The target is a phosphoesterase.

Target sequence: MKIGIISDTHDHMDNIRKALAVFKKHNVKKIIHAGDFVSPFTWRVFKEFEGEIYGVFGNNDGDRVLLKKMYGERIQPQIREFEIESKKFALMHEPQMLEALTLSGKFDIIVYGHMHEIDIRKLNNTLIINPGEACGWLYGKATAVILDLESLKPEVVSL

Starting minibinder sequence: QLTADQEVKLAAATVKNRFELMSREPEGSEDYAFYAYYMRERLARTLRRPLFAQNPDVRARLYEQARADAIASGNPQALRDVLEVFRRN

Backbone model:
């Protein structure tokens, strides 16, 4: 099973559409969004995704009431824990708890955002993923990640 | 943590993106009004964040960039909206 991982979309509607098209091409039915959506109107694009969305609020997600209304249970406060295909995930936006959660040994995969930089590391049998920025505005490289849960091999895709 | 320069850059890019979204819609359309509303609300919320609210120099840098981008957009309403948001917040 392949899943999609995206973060820091910051209302970049075109790059959200590009990411969803790439995910569809890879038969992705579950995506993880590590926060900073930002506006509720991004739901107009994300609602077209035929699958499940696992999201957390980021520091720039200011209209949380309306975001929650539009996205429902798809967006939750950080830190969010869940399982996909028997893999244990921790999802956060800001990485303050990243080191502690990694050292806990409780998670197979930890996903975070906020820094806008790609970070893919394996530490203490935990795969750590920051998919970079989907908006591309801080570092000029718009990215998302496709993760194969069988191999735990991530693929960085340019948007 | 992002630096103040990075936060200004990101905030300004987000506002400029809203000008782009507005430009794709006919004036008077529901979608044009929708993007204009969220430009104003997002910018207002940004200005209330401690980084901007408590640091006049950081706030001024965002103001100058947002104003310049609004002028470059060629949309007089975008400029008026940016100026009004900064005046009210």
């Amino acid at each position: 099973m392949k899943i999609g991982i995206i973060s820091d979309t910051h209302d970049h509607m075109d790059n959200i559409r590009k990411a969803l098209a790439v995910f569809k091409k890879h038969n992705v039915k579950k995506i993880i969004h590590a926060g900073d959506f930002v506006s509720p109107f991004t739901w107009r694009v994300f609602k077209e995704f035929e699958g499940e969305i696992y999201g957390v609020f980021g520091n720039n997600d200011g209209d949380r009431v309306l975001l929650k209304k539009m996205y429902g249970e798809r967006i939750q406060p950080q830190i969010r824990e869940f399982e996909i295909e028997s893999k244990k995930f921790a999802l956060m936006h800001e990485p303050q708890m990243l080191e502690a959660l990694t050292l806990s040994g409780k998670f197979d995969i930890i996903v975070y955002g906020h820094m806008h930089e790609i970070d893919i590391r394996k530490l203490n049998n935990t795969l750590i993923i920051n998919p970079g920025e989907a908006c591309g505005w801080l570092y000029g490289k718009a990215t998302a990640v496709i993760l194969d849960l069988e191999s735990l091999k991530p693929e960085v895709v340019s948007l | 943590q992002l630096t103040a320069d990075q936060e200004v850059k990101l905030a300004a890019a987000t506002v400029k993106n809203r000008f782009e979204l507005m430009s794709r819609e006919p004036e008077g359309s529901e979608d044009y009004a929708f993007y204009a509303y969220y430009m104003r609300e997002r910018l207002a919320r940004t200005l209330r964040r401690p980084l901007f609210a408590q640091n006049p120099d950081v706030r001024a840098r965002l103001y100058e960039q947002a104003r310049a981008d609004a002028i470059a957009s060629g949309n007089p309403q975008a400029l008026r909206d940016v100026l009004e948001v900064f005046r009210r917040n």

All structures and binding changes described here are computed predictions, not measurements.

Problem 1. Is the binder swap Leu10Tyr predicted to improve binding, or is it a liability?

Solution. It is a large predicted liability. In helix 1 of the binder, Leu10 rests against the target's His10 and His116. Tyrosine instead hydrogen-bonds to target His10 and leans on Trp137 and Leu138, while the binder's Lys9, Arg18 and Leu21 all lose contacts. The bigger ring probably cannot fit without unseating the helix. The starting design remains the current lead.

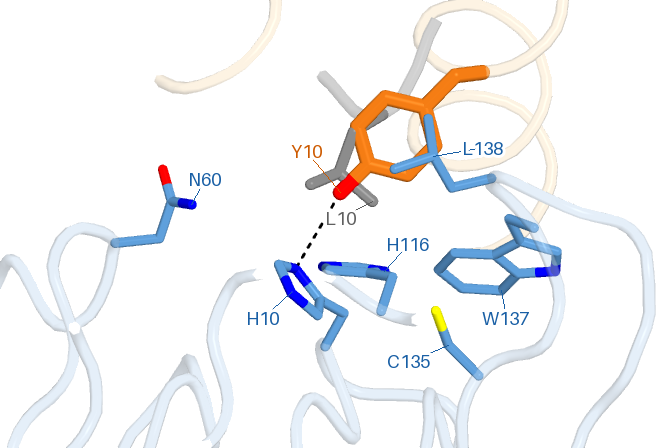
Leu10Tyr, with the old side chain in gray, the new one in orange and target residues, including His10, His116, Trp137 and Leu138, in blue. In every panel, a dashed line is a polar contact in that particular model; the text goes by what most predictions agree on, which may be fewer bonds.

Problem 2. How does Leu21Lys change predicted affinity for the target?

Solution. It lowers it sharply. Leu21, further along helix 1, lies against the target's Met13 and Phe41. Lysine gives up that hydrophobic packing for a salt bridge with target Asp14, which also puts its charge near target Arg17. The binder's Asn17 and Arg42 lose hydrogen bonds too. An ion pair beside a like charge seems poor compensation for the nonpolar contact, and the swap is dropped.

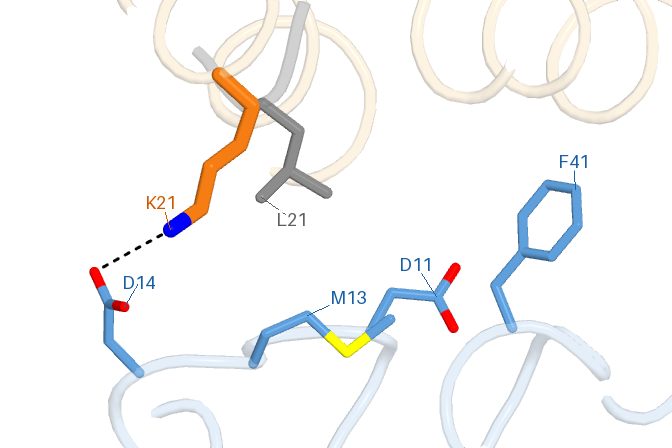
Leu21Lys beside target residues Met13, Asp14 and Phe41.

Problem 3. What is the expected binding outcome of Arg18Tyr relative to the current lead?

Solution. Binding is likely improved. Arg18, in helix 1, forms a salt bridge with the target's Asp11 and a hydrogen bond to its Ser39. Tyrosine hydrogen-bonds to both and also packs against target Phe41. A hydroxyl on an aromatic ring appears well suited to this spot, where polar and hydrophobic surfaces meet. This design becomes the current lead.

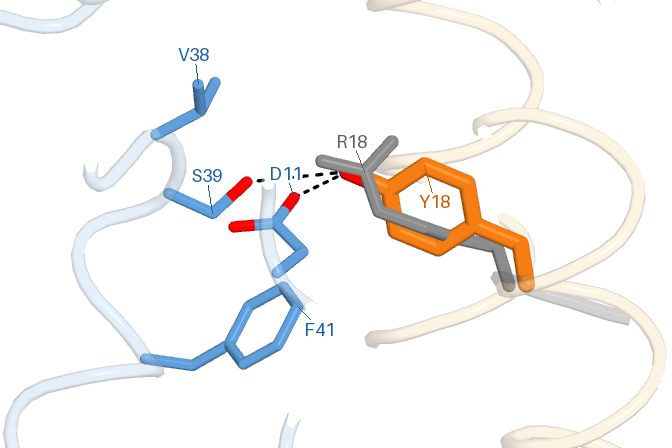
Arg18Tyr with the target's Asp11, Ser39 and Phe41.

Problem 4. Will Leu2Met let the binder engage the target more strongly?

Solution. No, it is predicted to engage less strongly. From this binder loop, either side chain reaches the target's Leu138, so the local contacts do not explain the decline. The losses lie elsewhere: binder Leu10 leaves target Leu138, and binder Tyr18 parts from target Ser39 and Phe41. Leucine stays.

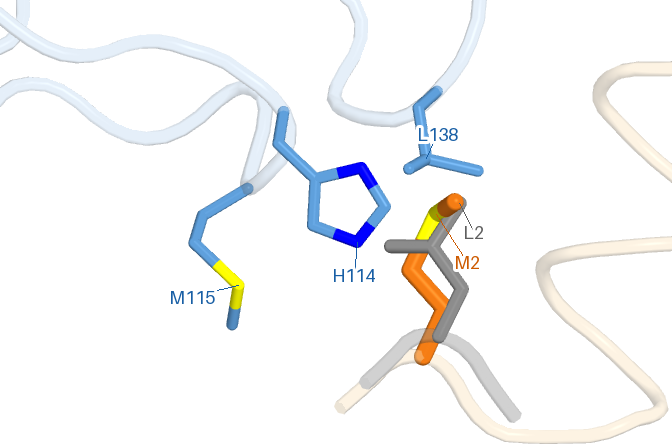
Leu2Met near target residues His114, Met115 and Leu138.

Problem 5. Is Arg45Asp an upgrade?

Solution. No, it is a predicted downgrade. Arg45, in the binder's helix 2, lies against the target's Gly62, whereas aspartate finds no lasting partner. Binder Leu10 gains contact with target Trp137, but binder Tyr18 and Leu21 come away from target Phe41, and Tyr18 loses its bond to target Ser39. A negative charge may be unwelcome near the target's Asp63. The current lead keeps arginine.

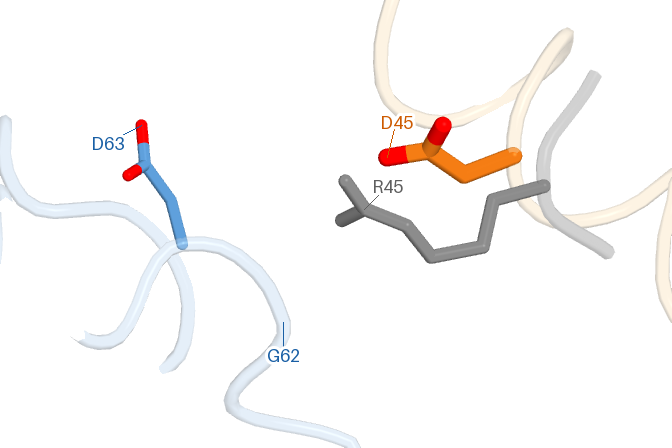
Arg45Asp with the target's Gly62 and Asp63.

Problem 6. Does Phe34Glu improve binding, or is it a liability?

Solution. It improves predicted binding. Phe34, in helix 2, sits against the target's Phe41 and Arg44. Glutamate preserves the Phe41 contact and forms a salt bridge with Arg44. Elsewhere, binder Tyr18 gains packing against target Asp11, and binder Arg42 loses a hydrogen bond to the backbone of target Asn60. The benefit could come from pairing the charges or from removing a bulky ring. The swap joins Arg18Tyr in the current lead.

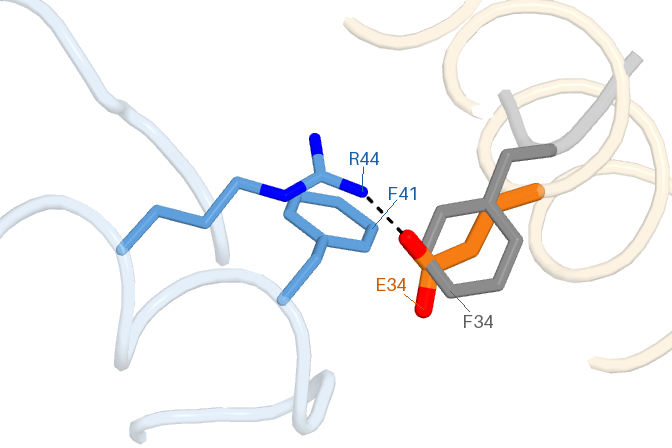
Phe34Glu alongside target residues Phe41 and Arg44.

Problem 7. How does Arg42Leu change affinity for the target?

Solution. Predicted affinity is essentially unchanged. Arg42, in helix 2, packs against the target's Val38, while leucine only grazes that residue and Asp11. The binder's Tyr18 and Leu21 lose hydrophobic contacts, but its Arg45 gains a salt bridge with target Asp63 and its Arg49 a hydrogen bond to target Asn60. These shifts may cancel out, and the current lead stands.

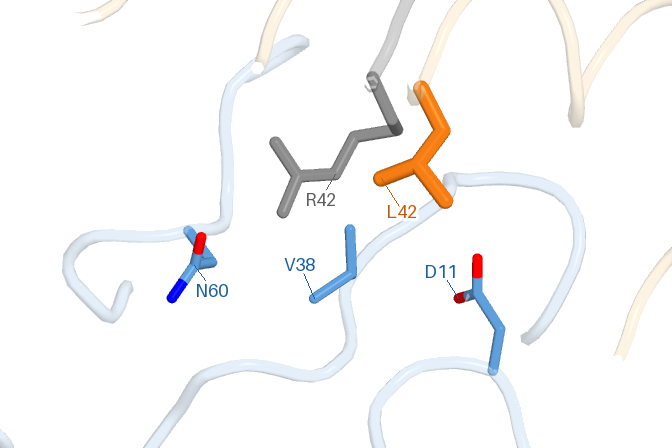
Arg42Leu among the target's Asp11, Val38 and Asn60.

Problem 8. How is Thr14Gln expected to bind relative to the current lead?

Solution. It is expected to bind better. Thr14, in helix 1, only brushes the target's Trp137. Glutamine packs against target Trp137 and His10, and hydrogen-bonds to Asp11 and to both the backbone and side chain of His10. Its extra length probably brings an amide, able to donate and accept hydrogen bonds, to a loop that threonine cannot reach. Binder Arg45 also gains a bond to the backbone of target Gly62. The current lead is now Thr14Gln + Arg18Tyr + Phe34Glu.

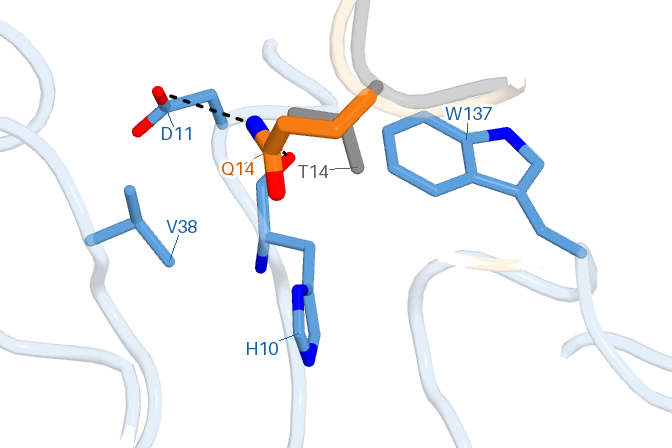
Thr14Gln with target residues His10, Asp11 and Trp137.

Problem 9. Is Ala13Trp an upgrade?

Solution. No, the prediction is more of a sidegrade. Ala13, in helix 1, already touches the target's Trp137, and the much larger tryptophan finds no additional partner. A methyl group seems to be enough here, so alanine is retained.

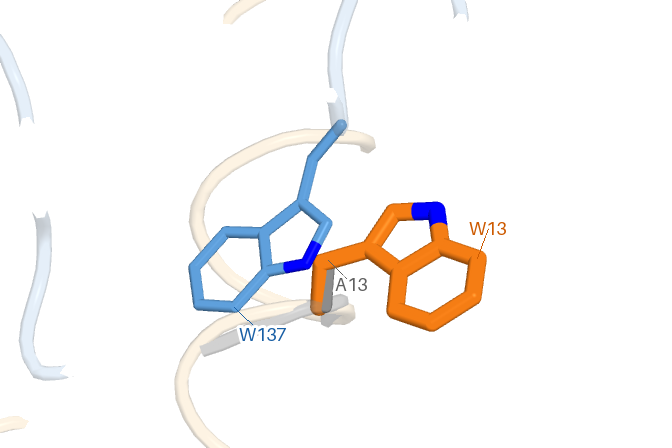
Ala13Trp next to the target's Trp137.

Problem 10. Will Arg42Glu give the binder a stronger hold on the target?

Solution. No, the modelled hold is weaker. In the current lead, Arg42 lies against the target's Val38 and Asn60 and hydrogen-bonds to the Asn60 backbone. Glutamate touches target Ser39 instead, and binder Gln14 loses its grip on target His10, although binder Arg45 gains a salt bridge with target Asp63. Since leucine is tolerated at position 42, the likelier trouble is not the loss of arginine but the arrival of an acid near the target's Asp11. The swap is set aside.

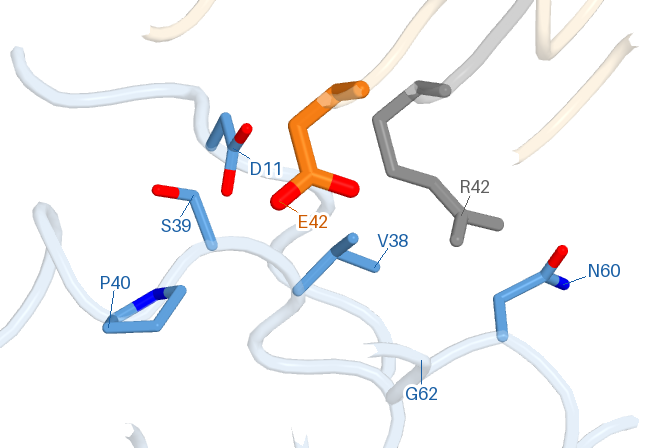
Arg42Glu with the target's Asp11, Val38, Ser39 and Asn60.

Problem 11. Does Arg45Leu improve binding, or is it a liability?

Solution. Neither; it is predicted to be neutral. The binder's Arg45 packs against target Gly62 and hydrogen-bonds to its backbone, whereas leucine hardly reaches it. Those contacts therefore look dispensable, which suggests that the earlier aspartate suffers from something of its own, plausibly its charge. The current lead is unchanged.

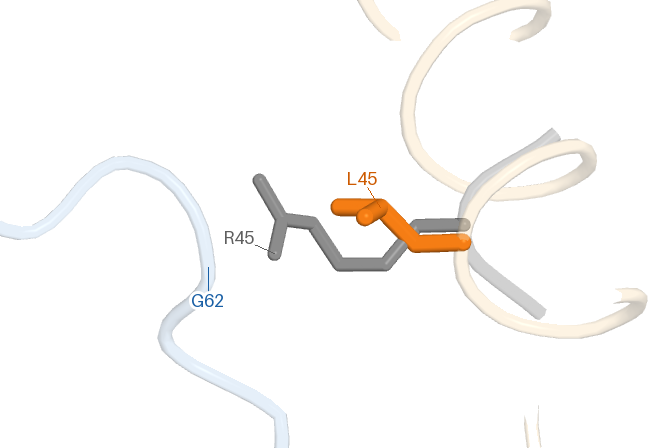
Arg45Leu beside target residue Gly62.

Problem 12. How does Leu21Lys change affinity now that the binder carries Gln14, Tyr18 and Glu34?

Solution. Predicted affinity again falls steeply. Lysine abandons the target's Met13 and Phe41 to pair with its Asp14, close to the positive Arg17. This time binder Gln14 also loses its hydrogen bonds and packing with target His10. The same result in two backgrounds suggests that this patch calls for a hydrophobic partner, and Leu21 stays.

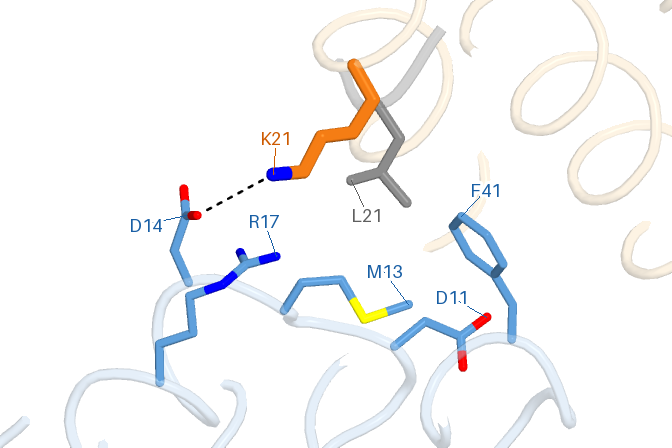
Leu21Lys with target residues Met13, Asp14, Arg17 and Phe41.

Problem 13. What binding outcome is expected for Gln6Lys relative to the current lead?

Solution. The two designs are likely comparable. Gln6, early in helix 1, rests on the target's Leu138 and hydrogen-bonds to its Tyr139. Lysine loses the bond but lies against both residues, so its long aliphatic stem may make up the difference. Glutamine is kept.

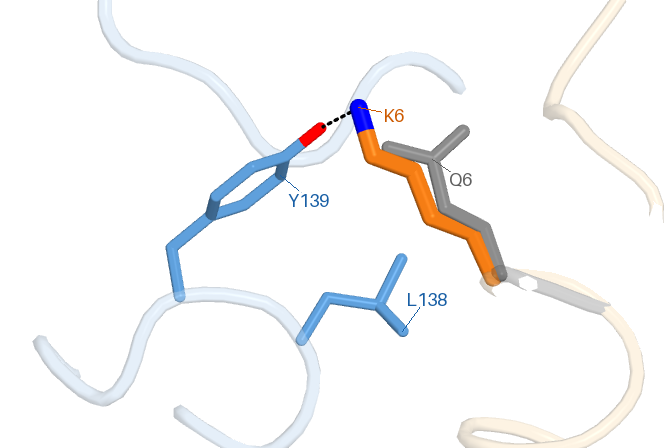
Gln6Lys near the target's Leu138 and Tyr139.

Problem 14. Will Glu34Leu let the binder engage the target more strongly?

Solution. No, it is predicted to engage about as strongly. Leucine maintains the contact with target Phe41 and gives up the salt bridge with target Arg44 at no evident cost. The earlier gain from Phe34Glu thus probably owes less to charge pairing than to replacing the aromatic ring with something smaller. Glu34 remains in the current lead.

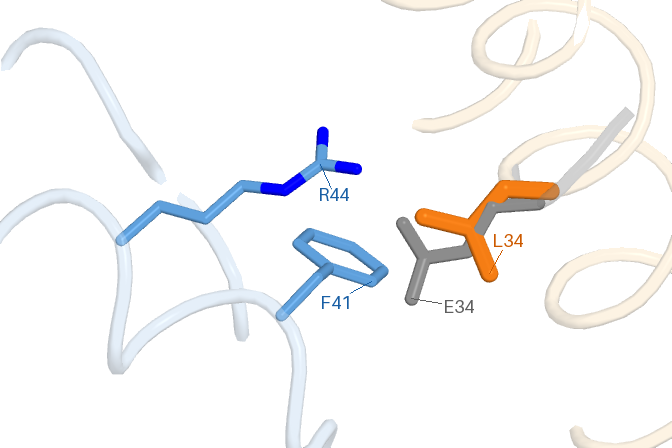
Glu34Leu with target residues Phe41 and Arg44.

Problem 15. Is Lys9Asp an upgrade?

Solution. No, it is a downgrade in predicted binding. Lys9, in helix 1, lies along the target's Leu138 and hydrogen-bonds to its backbone. Aspartate makes no stable contact, presumably because it is too short and cannot donate a hydrogen bond to a backbone carbonyl. Lysine is retained.

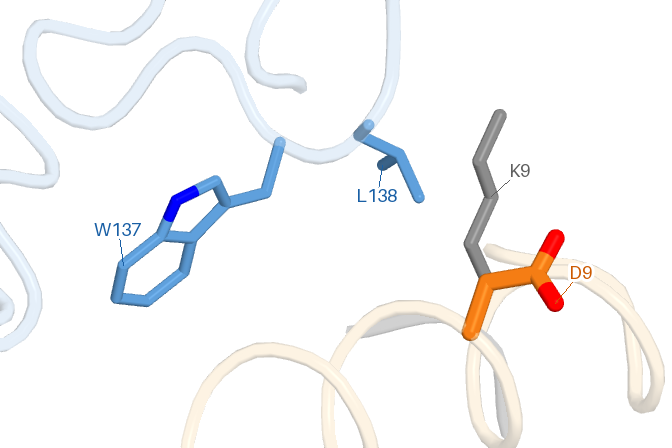
Lys9Asp beside the target's Trp137 and Leu138.

The best design overall is Thr14Gln + Arg18Tyr + Phe34Glu. It is predicted to bind far better than the start, and its interface is modelled with confidence.

Final sequence: QLTADQEVKLAAAQVKNYFELMSREPEGSEDYAEYAYYMRERLARTLRRPLFAQNPDVRARLYEQARADAIASGNPQALRDVLEVFRRN

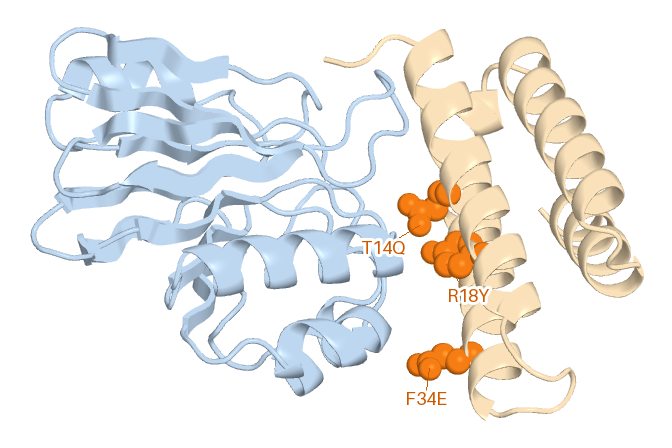
The final complex, with the target in pale blue, the binder in pale orange and the side chains of Thr14Gln + Arg18Tyr + Phe34Glu as orange spheres.

The predictions favor a binder whose helix 1 combines snug hydrophobic packing with hydrogen bonds to the target's loops. Leucine suits position 10, against target His10 and His116, and position 21, against target Met13 and Phe41. Position 14 benefits from a polar side chain long enough to reach target His10 and Asp11, and position 18 from a tyrosine linking target Asp11, Ser39 and Phe41. Around target Leu138, the binder's Leu2 and Lys9 are preferred, while position 6 accepts glutamine or lysine. Extra bulk at position 13 adds nothing evident.

Helix 2 is more forgiving, taking leucine at position 34, 42 or 45 with little predicted change, and position 34 does better with glutamate than with phenylalanine. The predictions argue most strongly against tyrosine at binder position 10 and lysine at 21, and also against methionine at 2 and acidic side chains at 9, 42 and 45.